Client: This site on a GIY-YIG domain-containing protein mixes acidic side chains, hydrophobic ones and exposed backbone. How can a nanobody cover the greasy parts while giving the polar groups partners?

Target: MNYTYILRCADGSLYCGWTNHLDKRIEAHNLGKGAKYTKGRRPVTLAYYEEFTTREEAMKREAAIKRLSRQEKLKLID

Starting nanobody: EVQLLESGGGEVQPGGSLRLSCAASGFTFSSKSMSWYRQAPGKQREWVSTINSAGTTNYAESVKGRFTISRDNAKNTLYLQMSSLRAEDTAVYYCAKSPASNGLGPLPDEFIEYWGQGTLVTVKP

Consultant: The structures and binding effects here are computed rather than measured, and may be mistaken. Numbering runs sequentially along each chain, without an antibody scheme. At the start, the binder's CDR3 lies against target strand residues L46, Y49, E50 and E51 and helix residues D23 and I26. Its CDR1 meets target L76, I77 and D78, where a helix gives way to a loop. Each variant is compared with the template, the best design so far.

Client: Would F111Y with E113R be a step backward for this binder?

Consultant: No, it is a predicted step forward, and both CDR3 swaps enter the template. Binder F111 rests against target D23, I26 and L46. Tyrosine keeps the ring on the two hydrophobic residues and adds a hydrogen bond to D23, which suits this mixed patch. Binder E113 only grazes target R8, and arginine puts a like charge there, hardly an obvious benefit. Neither swap can take the credit alone.

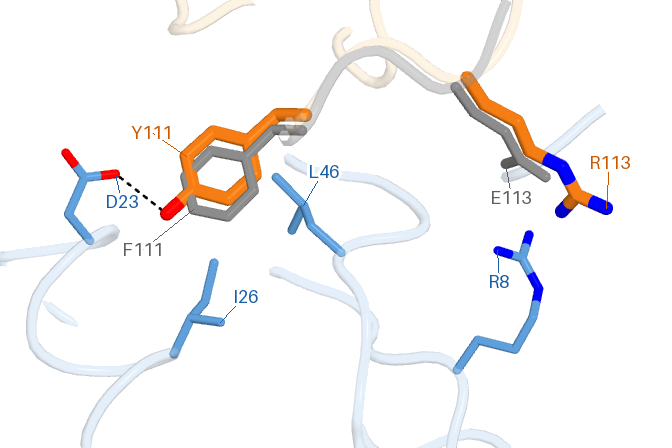
F111Y and E113R near target R8, D23, I26 and L46, with old side chains gray, new ones orange and target residues blue. These views use one predicted model apiece and draw its polar contacts as dashes; the text counts only contacts that most of the models share.

Client: Do A54L and G105R make the binder stick better?

Consultant: Yes, predicted binding improves, and both are carried forward. Binder position 54, in CDR2, has no lasting target contact before or after. In CDR3, G105 merely brushes target E51, whereas arginine lies against target Y3 and forms a salt bridge with D23. That long, charged reach is a plausible explanation, though the pair does not isolate it.

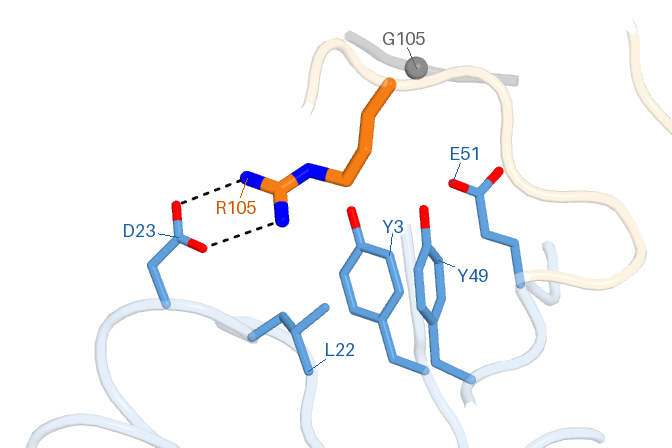
G105R with target Y3, L22, D23, Y49 and E51.

Client: Could L104K with R113N boost affinity?

Consultant: No, predicted binding drops sharply, so the template stays. Binder L104, in CDR3, hydrogen bonds through its backbone to target E51, and R113 sits near target R8. Lysine near an acid and removal of a like charge both sound attractive, but the variant has no reliable modelled position on the target, so contacts cannot explain the loss.

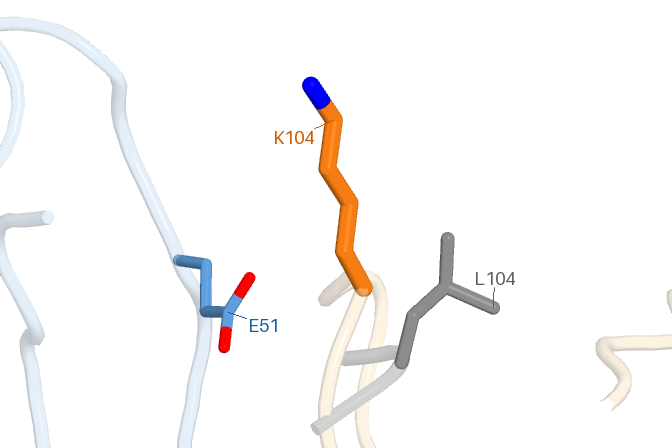
L104K beside target E51.

Client: Would R105V be a step backward?

Consultant: Yes, modelled binding worsens greatly, and arginine stays. Valine still touches target Y3 and makes a backbone hydrogen bond to E51, while binder K32 gains contact with target D78. However, the salt bridge to target D23 disappears. This single swap suggests that arginine's charge and length supply something a short hydrophobic group cannot.

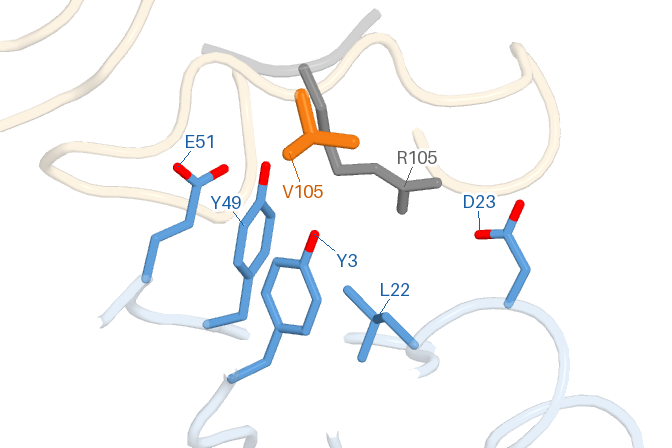
R105V with target Y3, L22, D23, Y49 and E51.

Client: Does S98T make the binder hold the target better?

Consultant: Yes, it improves predicted binding and joins the template. Neither serine nor threonine at this CDR3 position makes a steady target contact. Elsewhere, binder K32 now leans on target D78, and binder R105 on target Y49. Threonine's branched side chain may shape the loop so that other residues sit better, but that is an inference.

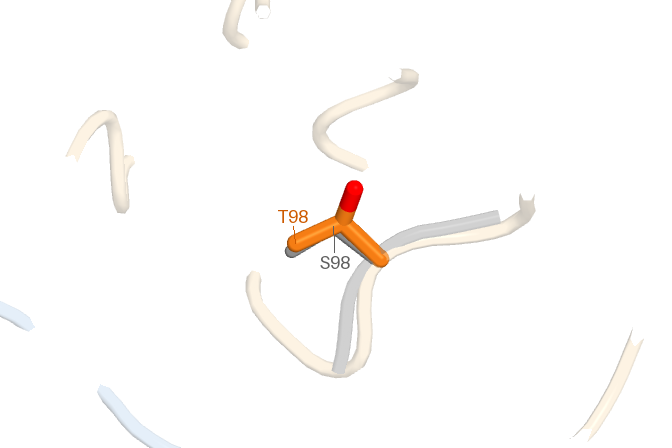
S98T, with no target residue close enough to be drawn.

Client: Could P99I with L104I raise affinity?

Consultant: No, the pair is expected to reduce it severely and is dropped. In the template's CDR3, P99 shares a backbone-to-backbone hydrogen bond with target Y49, and the backbone of L104 bonds to target E51. The variant cannot be placed with confidence. Removing proline's ring and branching close to the backbone could both disturb the loop's shape, and their effects cannot be separated.

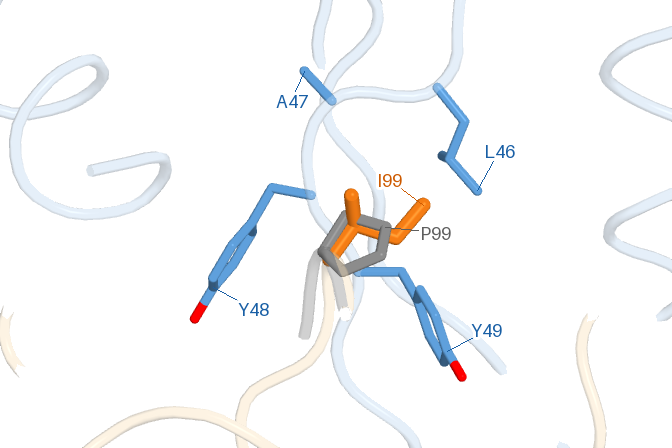
P99I beside target L46, A47, Y48 and Y49.

Client: Would G103I with L104K set the binder back?

Consultant: Yes, by a long way in the predictions, leaving the template unchanged. Binder G103, in CDR3, skims target Y49 and E51, next to L104's backbone bond to E51. No dependable arrangement emerges for the variant. Glycine may permit a turn or close approach that isoleucine cannot, but the lysine could equally be responsible.

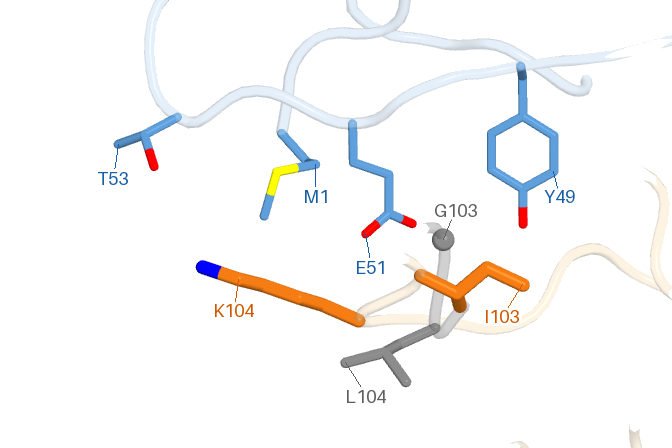
G103I and L104K with target M1, Y49, E51 and T53.

Client: In your view, do N102A and Y111V make the binder stick better?

Consultant: No, they make predicted binding much worse, and neither is kept. Binder N102, in CDR3, touches target E51 and hydrogen bonds to its backbone. Binder Y111 bonds to target D23 and covers I26 and L46. The variant's placement is uncertain, but both replacements are smaller and lack hydrogen-bonding side chains, so they may weaken two footholds at once.

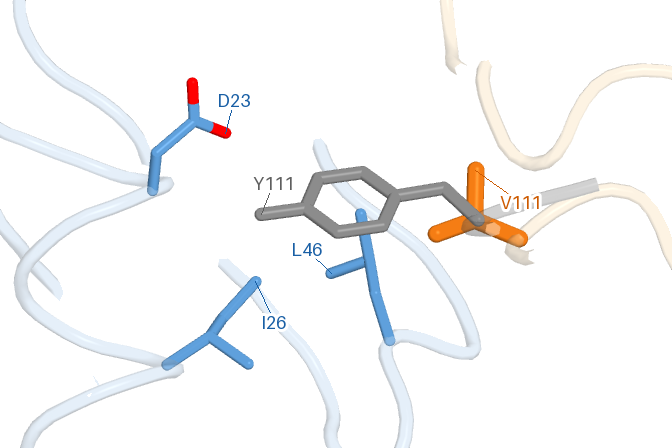
Y111V with target D23, I26 and L46.

Client: Could S33A boost affinity for the target?

Consultant: No, predicted binding stays about level, and the template keeps serine. This CDR1 position has no persistent target contact with either residue. Neighboring binder K32 loses its hydrogen bond to the backbone of target I77, apparently at little cost.

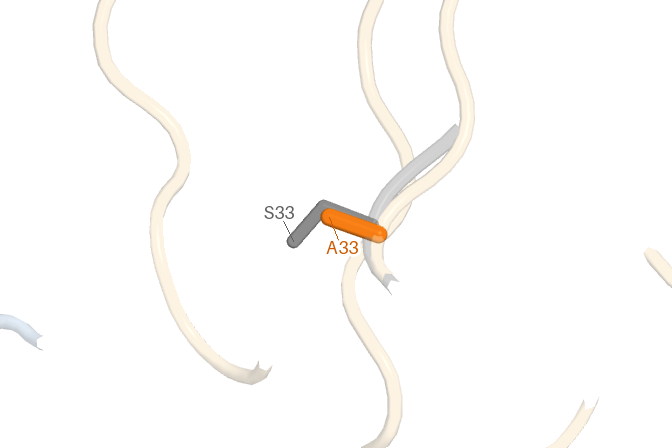
S33A, with no target residue near enough to be shown.

Client: Would R113A be a step backward?

Consultant: Yes, computed binding worsens, so arginine remains. Alanine removes the like charge near target R8 and makes no steady contact itself. Elsewhere, binder T28 and K97 each lose a hydrogen bond involving backbone with target D78, and binder K32 trades its bond to the backbone of target I77 for one to that of D78. Arginine may help indirectly with how the binder sits, so an apparent charge conflict is not always worth removing.

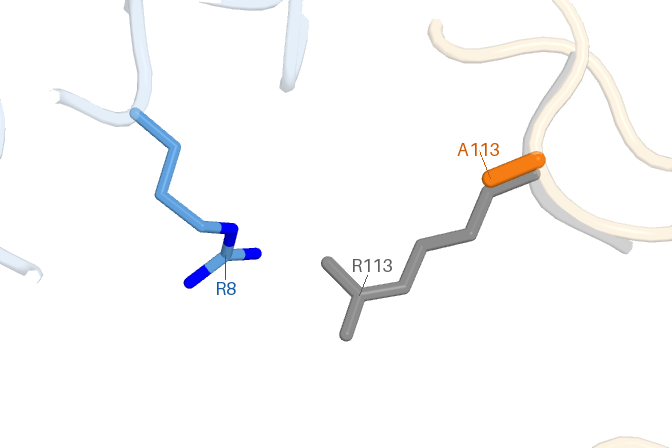
R113A near target R8.

Client: Does G103Y with R113D tighten the binder's grip?

Consultant: No, the predicted grip is far weaker, and the template stands. Aspartate could in principle attract target R8, which binder R113 lies near, while tyrosine adds a large ring where binder G103 lightly meets target Y49 and E51. With no trustworthy structure for the complex, crowding at 103 and loss of the arginine both remain possible causes.

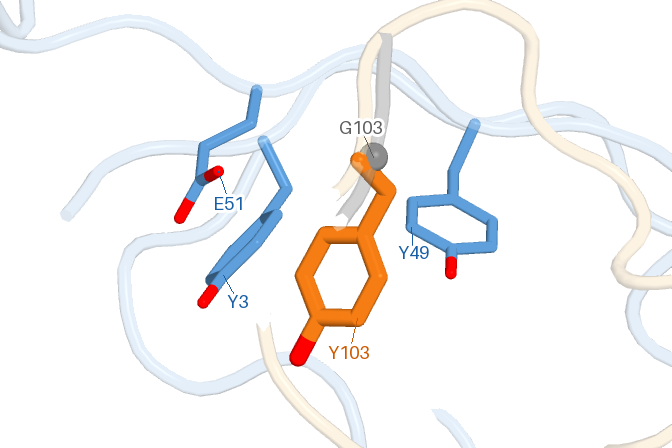
G103Y with target Y3, Y49 and E51.

Client: Could L104K with R113Y strengthen binding?

Consultant: No, a large reduction is predicted, and both are left behind. The variant finds no convincing position, so the fate of binder L104's backbone bond to target E51 is unknown, as is tyrosine's fit near target R8. Every variant containing L104K fares badly, but each has a second swap, so lysine is only a suspect.

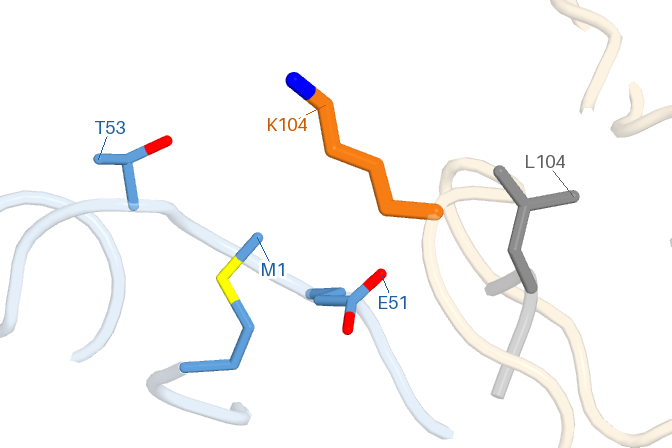
L104K with target M1, E51 and T53.

Client: Would P99Y move this binder backward?

Consultant: Yes, predicted binding worsens sharply, and proline stays. Tyrosine preserves the backbone bond to target Y49 and adds contact with L46, A47 and Y49. Yet binder Y111 loses its hydrogen bond to target D23 and its packing against D23 and L46. The new ring seems to gain its contacts at the expense of a more useful neighbor.

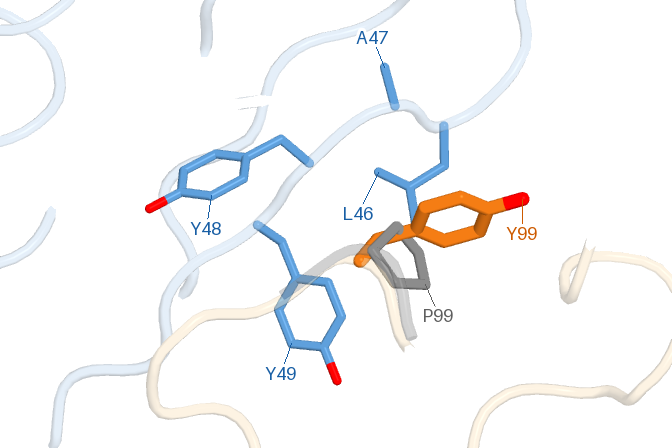
P99Y beside target L46, A47, Y48 and Y49.

Client: Does A100V help the binder stick?

Consultant: No, it makes modelled binding much worse and is not adopted. Both alanine and valine at this CDR3 position rest on target Y49, but with valine, binder R105 loses its own contact with Y49. There may be room for little more than a methyl group here.

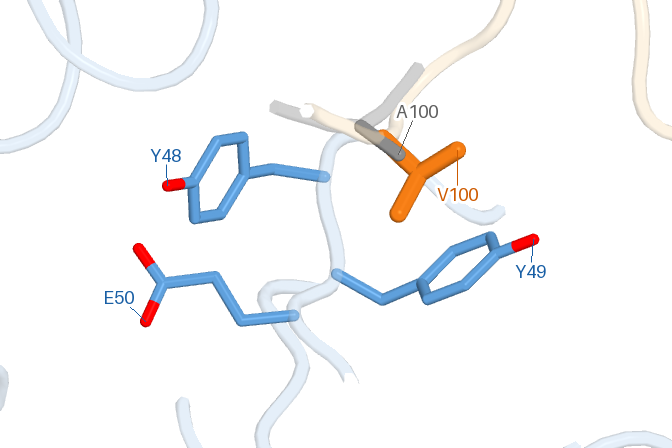
A100V with target Y48, Y49 and E50.

Client: Could F27M with P99L increase affinity?

Consultant: No, expected affinity falls steeply, so the template holds. In CDR1, F27's faint touch on target D78 disappears with methionine. Leucine at binder position 99 keeps the backbone bond to target Y49 and presses against L46, A47 and Y49. Meanwhile, binder Y111 loses packing against target D23 and I26, and binder K32 loses its bond to target I77. The resemblance to P99Y suggests that bulk at 99 unsettles Y111, although F27M may contribute.

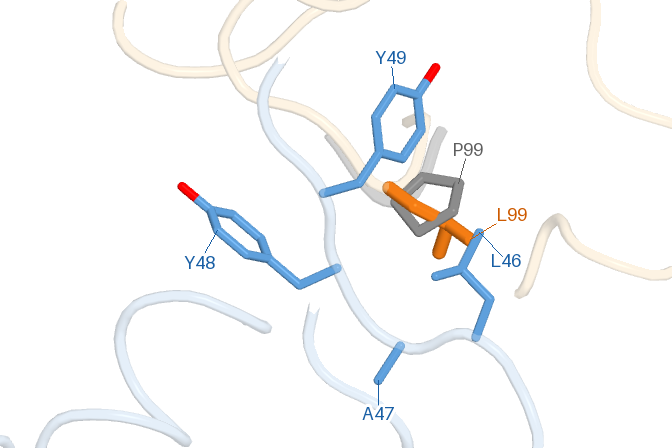
P99L beside target L46, A47, Y48 and Y49.

Client: Would K32D with G103K be a step backward?

Consultant: Yes, a large one is predicted, and neither swap is retained. Binder K32, in CDR1, donates hydrogen bonds to the backbone of target L76 and I77 and lies against D78. Aspartate cannot donate those bonds and would bring negative charge toward an acid. Lysine at binder position 103 adds bulk near target Y49 and E51. Either could hurt, but the variant has no reliable bound structure to settle it.

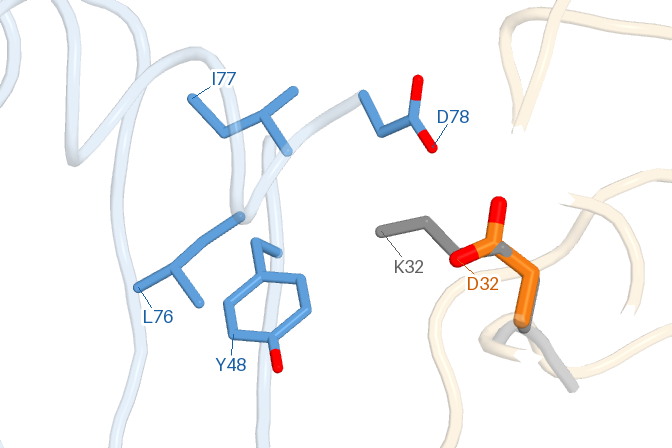
K32D, with the variant laid onto the earlier design's pose, near target Y48, L76, I77 and D78.

Client: Which design comes out best overall?

Consultant: The one carrying A54L, S98T, G105R, F111Y and E113R. It is predicted to bind far better than the start, and its modelled interface is confident.

Final nanobody: EVQLLESGGGEVQPGGSLRLSCAASGFTFSSKSMSWYRQAPGKQREWVSTINSLGTTNYAESVKGRFTISRDNAKNTLYLQMSSLRAEDTAVYYCAKTPASNGLRPLPDEYIRYWGQGTLVTVKP

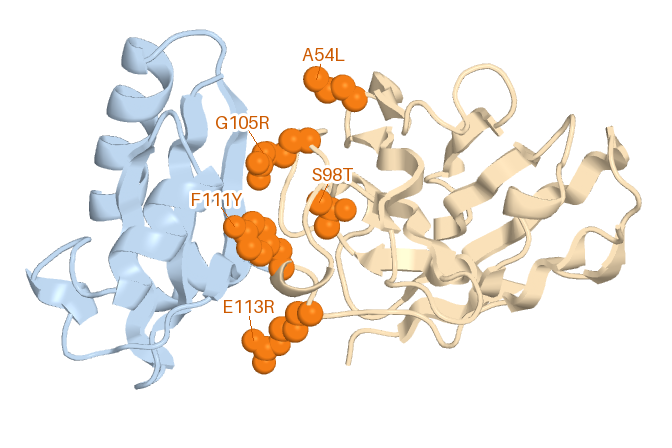
The whole final complex, with the target pale blue, the binder pale orange and side chains that differ from the start as orange spheres.

Client: What does this target want from a binder?

Consultant: The predictions favor side chains that combine packing with a polar partner for target D23. Binder Y111 does this while covering target I26 and L46, and R105 while lying against target Y3, L22 and Y49.

They also favor a CDR3 that closely follows the target strand. Binder P99 bonds to the backbone of target Y49, and small A100 and hydrophobic L107 rest on that residue. Polar S101 bonds to target Y48, while N102 and the backbones of L104 and R105 bond to target E51. Around target L76 to D78, binder T28, K32 and K97 supply hydrogen bonds. Threonine at binder position 98 and arginine at 113 appear to help indirectly.

The predictions argue against extra bulk at binder positions 99 and 100, and against trading R105 or R113 for a short hydrophobic residue. Keeping binder K32, N102, G103 and L104 also looks prudent, though that evidence comes only from paired swaps.